# Fitting a helical minibinder to an IPT/TIG protein

The starting design is a minibinder of 63 residues, folded into four helices. Its target is an IPT/TIG domain-containing protein from Micrococcales.

Target sequence: MSTQVPLPAGATLGKSFEYGLDVNIGTSASPVWQPVRRISNFNPTPTPRTQDAQTYDDLGADNQDVTGWSFALAFNVQVNRLVSTGLYLPEIEALLARTEPDATGELATIEVRWYHKPAQGTPNPNDARQGLATVATSRVNTGPAGEIETLSVTLTGKGPAQKITNPFTGWGTTASPTVQSVLPPGEGANELVTITGSNLLGATAVTFGGTAATDFTVVSATTIVASLPAGSAGSAPVVVTTPAGPSPAAAYTRAV

Starting design: SLEENIRYILRQFGVDDEDVFLKLLDFFIASGVPFTIDEMRPIIIFYLKKKGNKSFKKWLKKQ

Computed backbone of the complex, before any changes:
């Protein structure tokens, strides 16, 4: 069935062919783009809007304000649960939250972007779009054993998709993490702090004065929430480590 | 508002506890970050789990 094709550098098995899909879990002004991974059958479709007695004079060409067009995105995604909570990954929870019966206004829409993400070579700079959509989902589970739950997702655009600069910069990131702040000050063992910075996605360790945090969760590329380990009051500089390496240490003064 | 968002999420998790609400409000204010509701949800989950909240544990069993 399958042919033998060499994998390009940085490619992984089982990913969607040549497209990335992100959902914004931040704000429009300060977006936090969370990739939706393990998707298949991704099918973006521009959708003309049909209006009574309305004449469309331009279907997206040369007019940035074409309001007679929308879009649809259809895909399947394998869903994984966090062992500790039983909840899905953040991008999946964001999609599902938009389908809640009490979701209104902002809570009923999600901002998405989709872009050319080539296995090799330069990303197509003209093939990247962003838009607002409503969410419809259904569960497709092919067996009771195995726990491989699949979510069928349809995103229906609320207006046209906008062209954007293609955000794909290549396979893998070499950017090292940074830590800008750790708040609140003076926390002690098993208390929580918010770590803000950059390039925090994929963090594998958080340390306080060289001692590993009791636990942490990566909220976004800019935010981690961590639980302090046992330790003595005093200086406990914070380091976040990702596959790109450790952050510069950020000063933090802890309690016991 | 921050308060409305916290209460909305806690209601979704079956947590009706004013002390938990106030502690979360203090945590978010102290964080210095204007989190969106999507960002707040995993943080609140992490908090509830670390604190061993009984109502949240009950909610988890229903999932």
């Amino acid at each position: 069935m399958s042919t033998q094709v060499p994998l390009p550098a940085g490619a992984t098995l089982g990913k969607s062919f040549e497209y990335g899909l992100d959902v914004n879990i931040g704000t429009s002004a300060s977006p936090v783009w969370q990739p939706v991974r393990r998707i298949s059958n991704f099918n973006p479709t521009p959708t003309p809007r049909t209006q009574d007695a309305q004449t469309y004079d331009d279907l997206g060409a040369d007019n940035q304000d074409v309001t007679g067009w929308s879009f649809a995105l259809a895909f399947n995604v394998q869903v994984n649960r966090l062992v500790s909570t039983g909840l899905y990954l953040p991008e999946i929870e964001a999609l599902l939250a938009r389908t809640e019966p009490d979701a209104t206004g902002e809570l009923a829409t999600i901002e998405v972007r989709w872009y050319h993400k080539p296995a090799q070579g330069t990303p197509n700079p003209n093939d990247a779009r962003q838009g607002l959509a409503t969410v419809a989902t259904s569960r497709v589970n092919t067996g009771p054993a195995g726990e491989i739950e699949t979510l069928s997702v349809t995103l229906t655009g609320k207006g046209p998709a906008q062209k954007i600069t293609n955000p794909f910069t290549g396979w893998g990131t070499t950017a090292s993490p940074t830590v800008q702040s750790v708040l609140p000050p003076g926390e002690g063992a098993n208390e929580l702090v918010t770590i803000t910075g950059s390039n925090l996605l994929g963090a594998t360790a958080v340390t306080f004065g060289g001692t590993a945090a009791t636990d942490f969760t990566v909220v976004s590329a800019t935010t981690i929430v961590a639980s302090l380990p046992a330790g003595s009051a005093g200086s406990a500089p914070v380091v976040v480590t990702t596959p790109a390496g450790p952050s510069p240490a950020a000063a933090y003064t802890r309690a016991v | 508002s921050l308060e409305e968002n916290i209460r909305y999420i806690l209601r979704q998790f079956g947590v009706d506890d004013e002390d938990v609400f106030l502690k979360l409000l203090d945590f978010f204010i102290a964080s210095g970050v204007p989190f969106t509701i999507d960002e707040m949800r995993p943080i609140i989950i992490f908090y509830l789990k670390k604190k061993g909240n009984k109502s949240f544990k009950k909610w988890l069993k229903k999932q």

Nothing here was measured: every structure and outcome comes from a prediction model.

The binder's helices 2 and 3 lie against the target's β-strands. On helix 2, F27 covers target L192, V193 and V225, A30 meets target P184, and S31 rests on target T194. F35, in the following loop, sits on target T194 and T223. On helix 3, E39 and I43 meet target V219, Y47 lies on target L192, and F46 spans target L192, D215, F216, T217 and V225. Other contacts reach earlier stretches of the target chain, including I25, T85, L87 and R98.

Each new design makes substitutions in the best one so far, the working design, and is compared with it.

## Helix 3 against the strands

Might the E39->K/Y47->H design be expected to bind more poorly? Yes, far poorer binding is expected. The model cannot place it on the target with confidence. Lysine reverses the binder's charge beside target V219, and histidine offers target L192 a smaller, more polar ring than tyrosine. Either could be responsible.

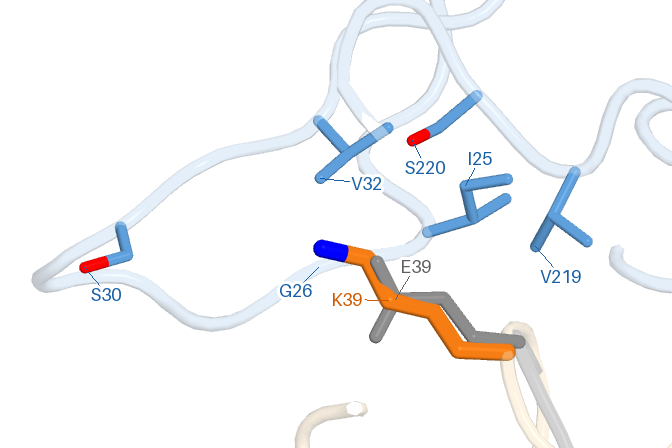
E39->K laid onto the earlier design's pose near target V219 and S220, with the old side chain gray, the new one orange and target residues blue. Dashes in these pictures mark polar contacts in a single prediction; a bond that most other predictions lack is treated as absent in the text.

## Helix 1 and the loop after helix 2

Where does F13->I stand relative to the working design? Ahead, in predicted binding. The phenylalanine on helix 1 only grazes target L87, and isoleucine has no consistent contact. Elsewhere, binder K50 gains a salt bridge to target D215. The benefit may be indirect, perhaps through how the helices settle together. F13->I is carried forward.

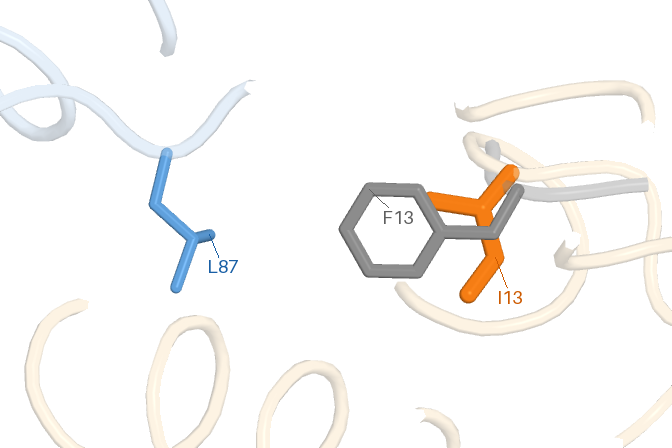
F13->I, shown with target L87.

Is G32->S likely to make the binder stickier? No, likely less sticky, so glycine stays. Both residues merely brush target L183, but the pose shifts: binder F35 moves from target T194 to V219, and K50 loses its salt bridge. Glycine allows backbone angles that serine finds costly, which may matter in this loop.

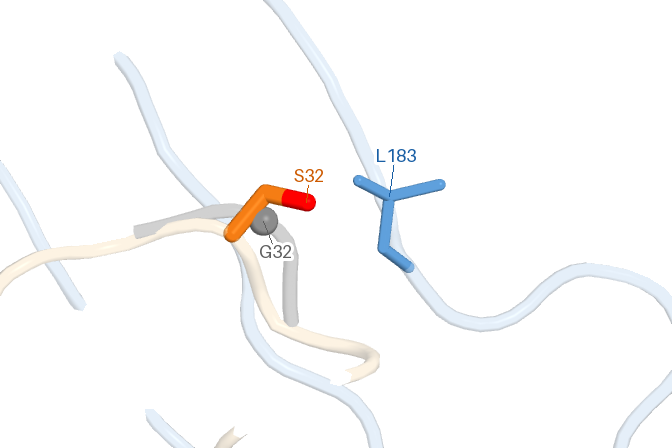
G32->S, shown with target L183.

## Around binder F46

Which way does predicted binding move with A30->L/F46->Y/Q63->T? Sharply downward. Leucine keeps alanine's contact with target P184, and the binder's last residue loses only a faint touch on target R81. Tyrosine 46 gains hydrogen bonds to target D215 and the backbone of S227, but loses phenylalanine's packing against target F216 and A226. The hydroxyl may keep the ring from seating as closely, though the substitutions cannot be judged separately. New hydrogen bonds do not guarantee a better design.

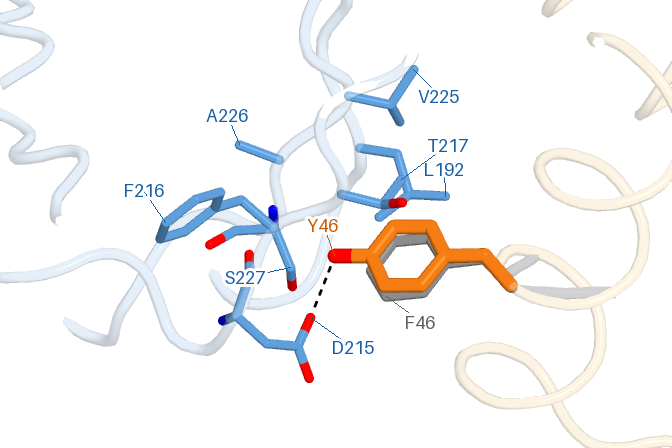
F46->Y among target L192, D215, F216, A226 and S227, with the old binder laid onto the new pose.

Does P42->I strengthen binding? No, predicted binding stays about the same, and the working design is unchanged. Proline has no lasting target contact, and isoleucine just reaches target T217. The pose shifts, with the same F35 move and lost K50 salt bridge seen for G32->S. Those changes alone therefore seem not to explain that earlier decline.

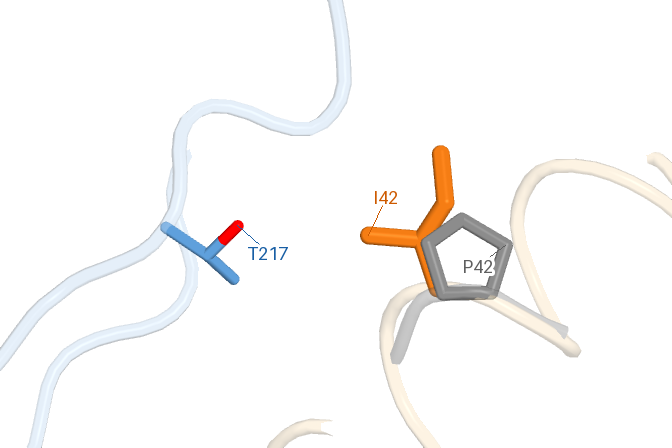
P42->I beside target T217, with the old binder laid onto the new pose.

Should we expect E39->W/R41->E/F46->V to bind more poorly? Yes, much more poorly, and no reliable placement emerges. Valine is too short to cover the surface that F46 spans, a plausible cause. But tryptophan also adds bulk by target V219, and position 41 turns negative where arginine skimmed target E93 and A97.

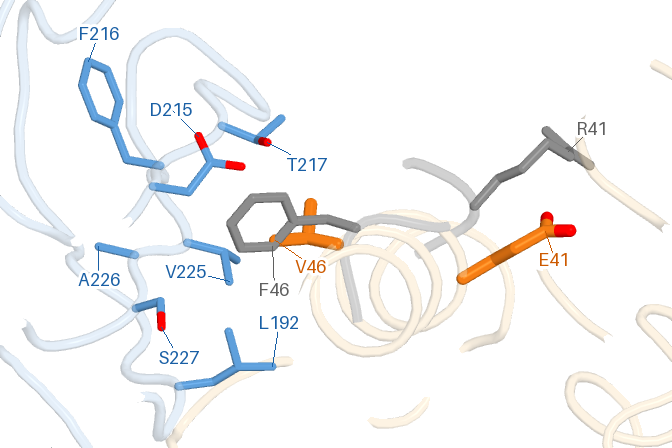
F46->V and R41->E, with target residues including L192, F216, T217 and V225.

## The edge near target D215

How does K50->E compare with the working design? They are predicted to be level, so it is not adopted. Lysine forms a salt bridge with target D215. Glutamate puts a like charge near that aspartate, but also lies against target L192 and S227. The new packing may offset the repulsion, or the bridge may be worth little, as is common where water competes for charges.

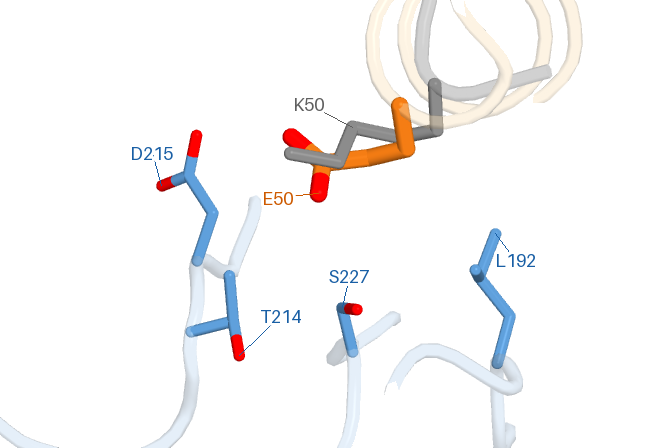
K50->E among target L192, T214, D215 and S227.

Is I43->V/K50->E/K57->F likely to make a stickier binder? Yes, likely stickier, and all three are carried forward. The smaller valine keeps isoleucine's contacts with target V219 and V225. E50 now hydrogen-bonds to target S227, while position 57, on helix 4, has no regular target contact before or after. Binder V33 arrives at target T194 as F35 moves to V219. Since K50->E alone makes little difference, the gain presumably needs one or both of its companions.

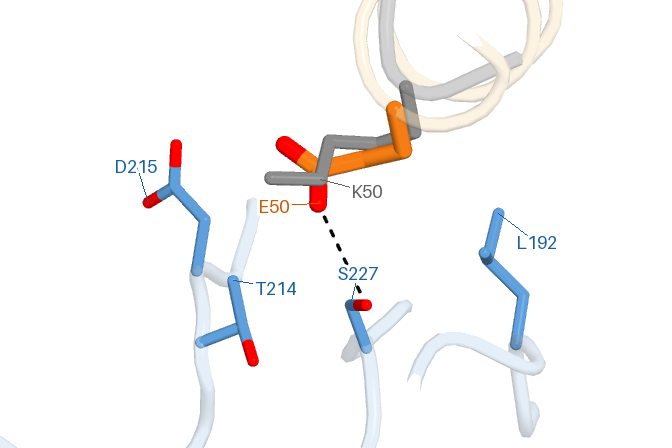
K50->E in the triple substitution, with target L192, T214, D215 and S227.

## Helix 2 and binder F35

In which direction does F27->N/S31->H take predicted binding? Steeply down, with no trustworthy pose. F27 lies on target L192 and V225, greasy side chains that a small, polar asparagine would cover poorly. Histidine also needs more room than serine against target T194. Either change could unseat helix 2.

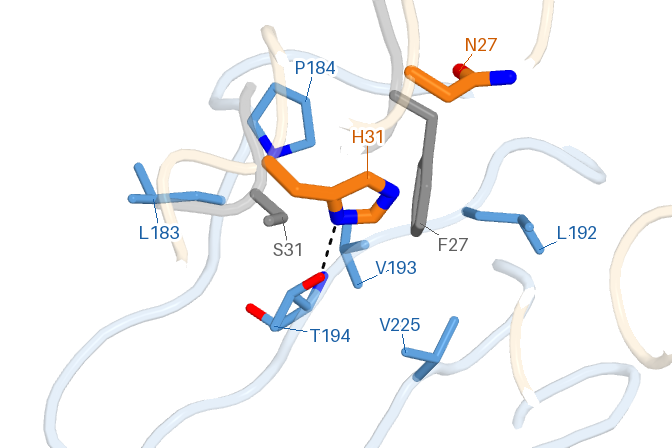
F27->N and S31->H, with target P184, L192, V193, T194 and V225.

Does F35->Y/E39->I/F46->V tighten binding? No, it is predicted to become far weaker. Tyrosine 35 loses the hold that phenylalanine has on target V219 and T223, and position 39 leaves V219 for target I25. Valine 46 retains only target T217 and V225 from the broad F46 footprint. Binder F27 also slips from target V225 to T194. The widespread loss of nonpolar packing probably outweighs the scattered new contacts.

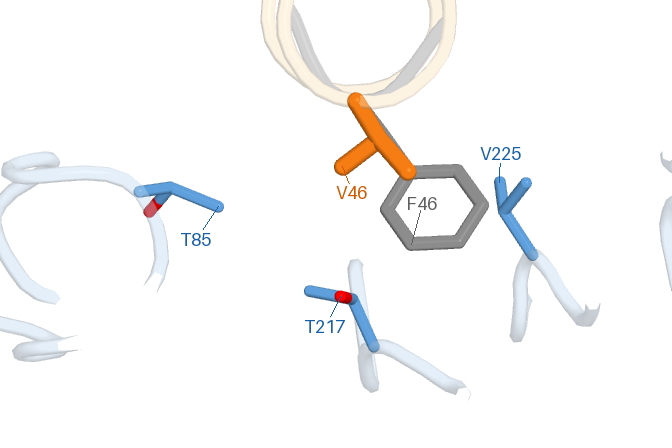
F46->V with target T85, T217 and V225, the old binder laid onto the new pose.

Might F35->H on its own be expected to bind more poorly? Yes, poorer binding is expected. Like tyrosine, histidine fails to stay on target V219 and T223, and binder F27 again loses target V225. A new hydrogen bond from binder S31 to target T194 does not rescue it. This single substitution suggests that the site prefers a wholly nonpolar ring, so F35 stays.

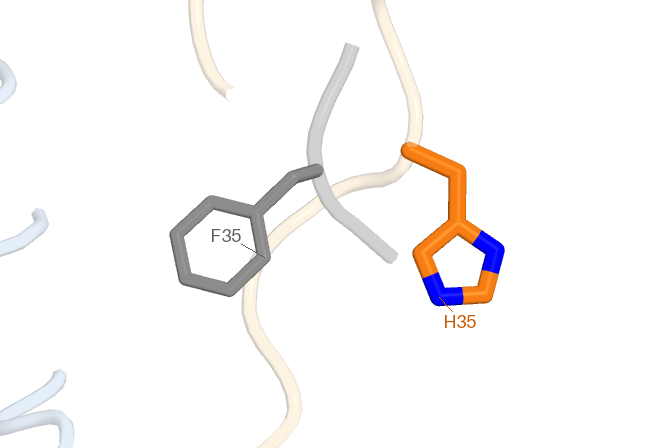
F35->H, with the old binder laid onto the new pose and no target residue close enough to draw.

## Along helix 3

Where does V43->R/F46->Y stand against the working design? Far behind in predicted binding, and the model finds no convincing way to dock it. Arginine brings a long, charged side chain to target V219 and V225, where isoleucine and valine both fit. Tyrosine again adds a hydroxyl at position 46. Both look ill-suited, and their effects cannot be separated.

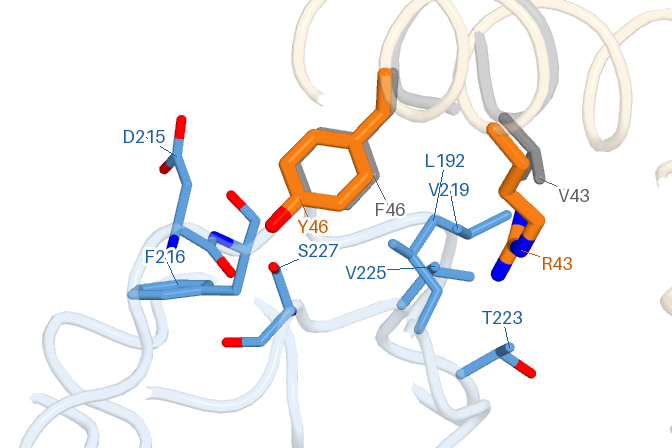
V43->R and F46->Y laid onto the earlier design's pose, near target F216, V219, T223 and V225.

Is P42->I/I45->E likely to make the binder stickier? Yes, likely stickier, and this becomes the working design. Isoleucine 42 lightly touches target T217 and V219, where proline has no stable contact. I45 has by now left the target, and glutamate stays clear too. The pose shifts, with binder F27 gaining target V193 and V33 leaving target T194. Removing a proline may steady helix 3, and glutamate suits a position open to water. But P42->I alone was neutral in an earlier design, so neither substitution can claim the gain.

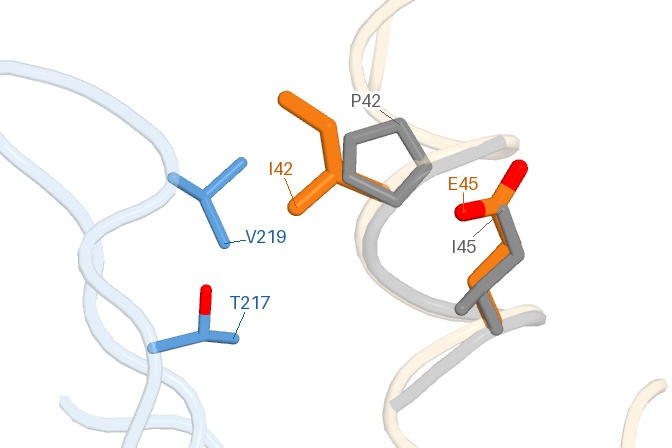
P42->I and I45->E, with target T217 and V219.

Which way does predicted binding go with A30->W/Y47->P/K51->R? A long way down. Tryptophan still meets target P184, but proline gives up Y47's contact with target L192 and may distort helix 3. Arginine loses K51's salt bridge to target E191 and only skims target D215. As the pose shifts, binder F27, V43 and F46 all shed contacts, suggesting that the damage spreads beyond the substituted sites.

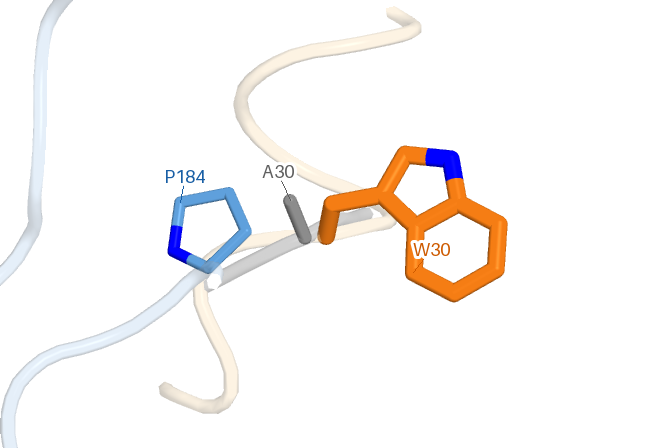
A30->W beside target P184, with the old binder laid onto the new pose.

Does F46->H/Y47->V/K51->H strengthen binding? No, the prediction is for much weaker binding. Histidine 46 keeps only target T217, valine 47 falls short of target L192, and histidine 51 loses the bridge to target E191. The pose shifts, and binder K49 loses a salt bridge to target D215 as well. Helix 3 appears to lose its nonpolar and charged anchors together.

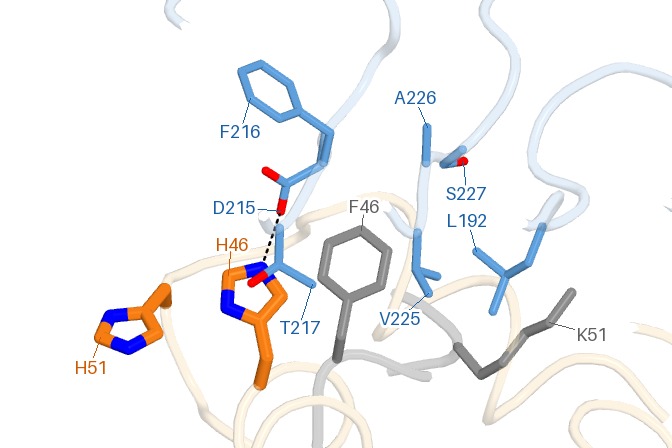
F46->H and K51->H, with target L192, D215, F216, T217 and V225.

Would F27->H/I42->F/F46->Y be expected to bind more poorly? Yes, far more poorly, and its position on the target is uncertain. Both phenylalanines that cover target L192 and V225 become more polar, while a bulky ring replaces isoleucine beside target T217 and V219. Poorer nonpolar packing is a reasonable guess, though no single substitution can be blamed.

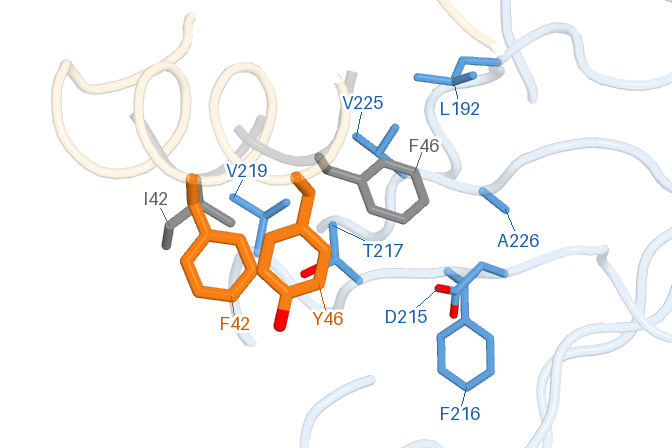
I42->F and F46->Y laid onto the earlier design's pose, near target F216, T217, V219 and V225.

## What this target wants

The best design overall carries F13->I/P42->I/I43->V/I45->E/K50->E/K57->F. It is predicted to bind far better than the start, with a confidently modelled interface.

Final design: SLEENIRYILRQIGVDDEDVFLKLLDFFIASGVPFTIDEMRIVIEFYLKEKGNKSFFKWLKKQ

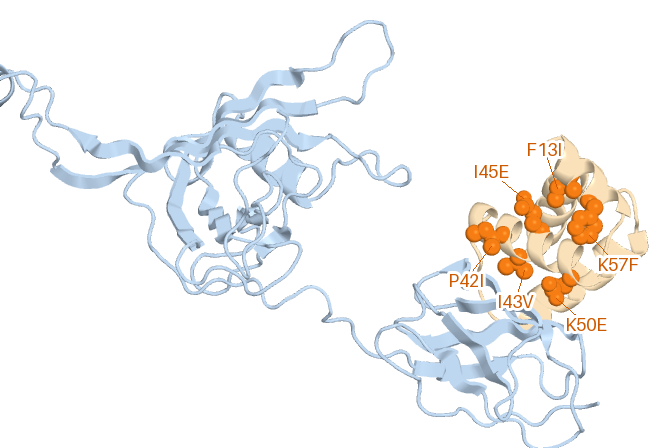
The final complex, with the target pale blue, the binder pale orange and side chains that differ from the start as orange spheres.

The predictions favor nonpolar cover for the strand surface around target L192, V219 and V225. Binder F27, F35 and F46 supply phenylalanine rings, V43 a compact aliphatic side chain, and Y47 another ring over target L192. The evidence is cleanest for F35, which is tested alone. Every design that replaces F27, F46 or Y47 fares far worse, but always with other substitutions present.

At the rim, the favored design keeps small residues at 30 and 31, glycine at 32 and glutamate at 39. Binder K49 and K51 pair with target D215 and E191, while position 50 accepts either charge. The improving designs preserve the aromatic contacts and vary the positions around them, often ones with little target contact.

The predictions argue against shrinking those rings, making them more polar, placing a charge at 43 or putting proline at 47. They also discourage trading close nonpolar packing for extra hydrogen bonds.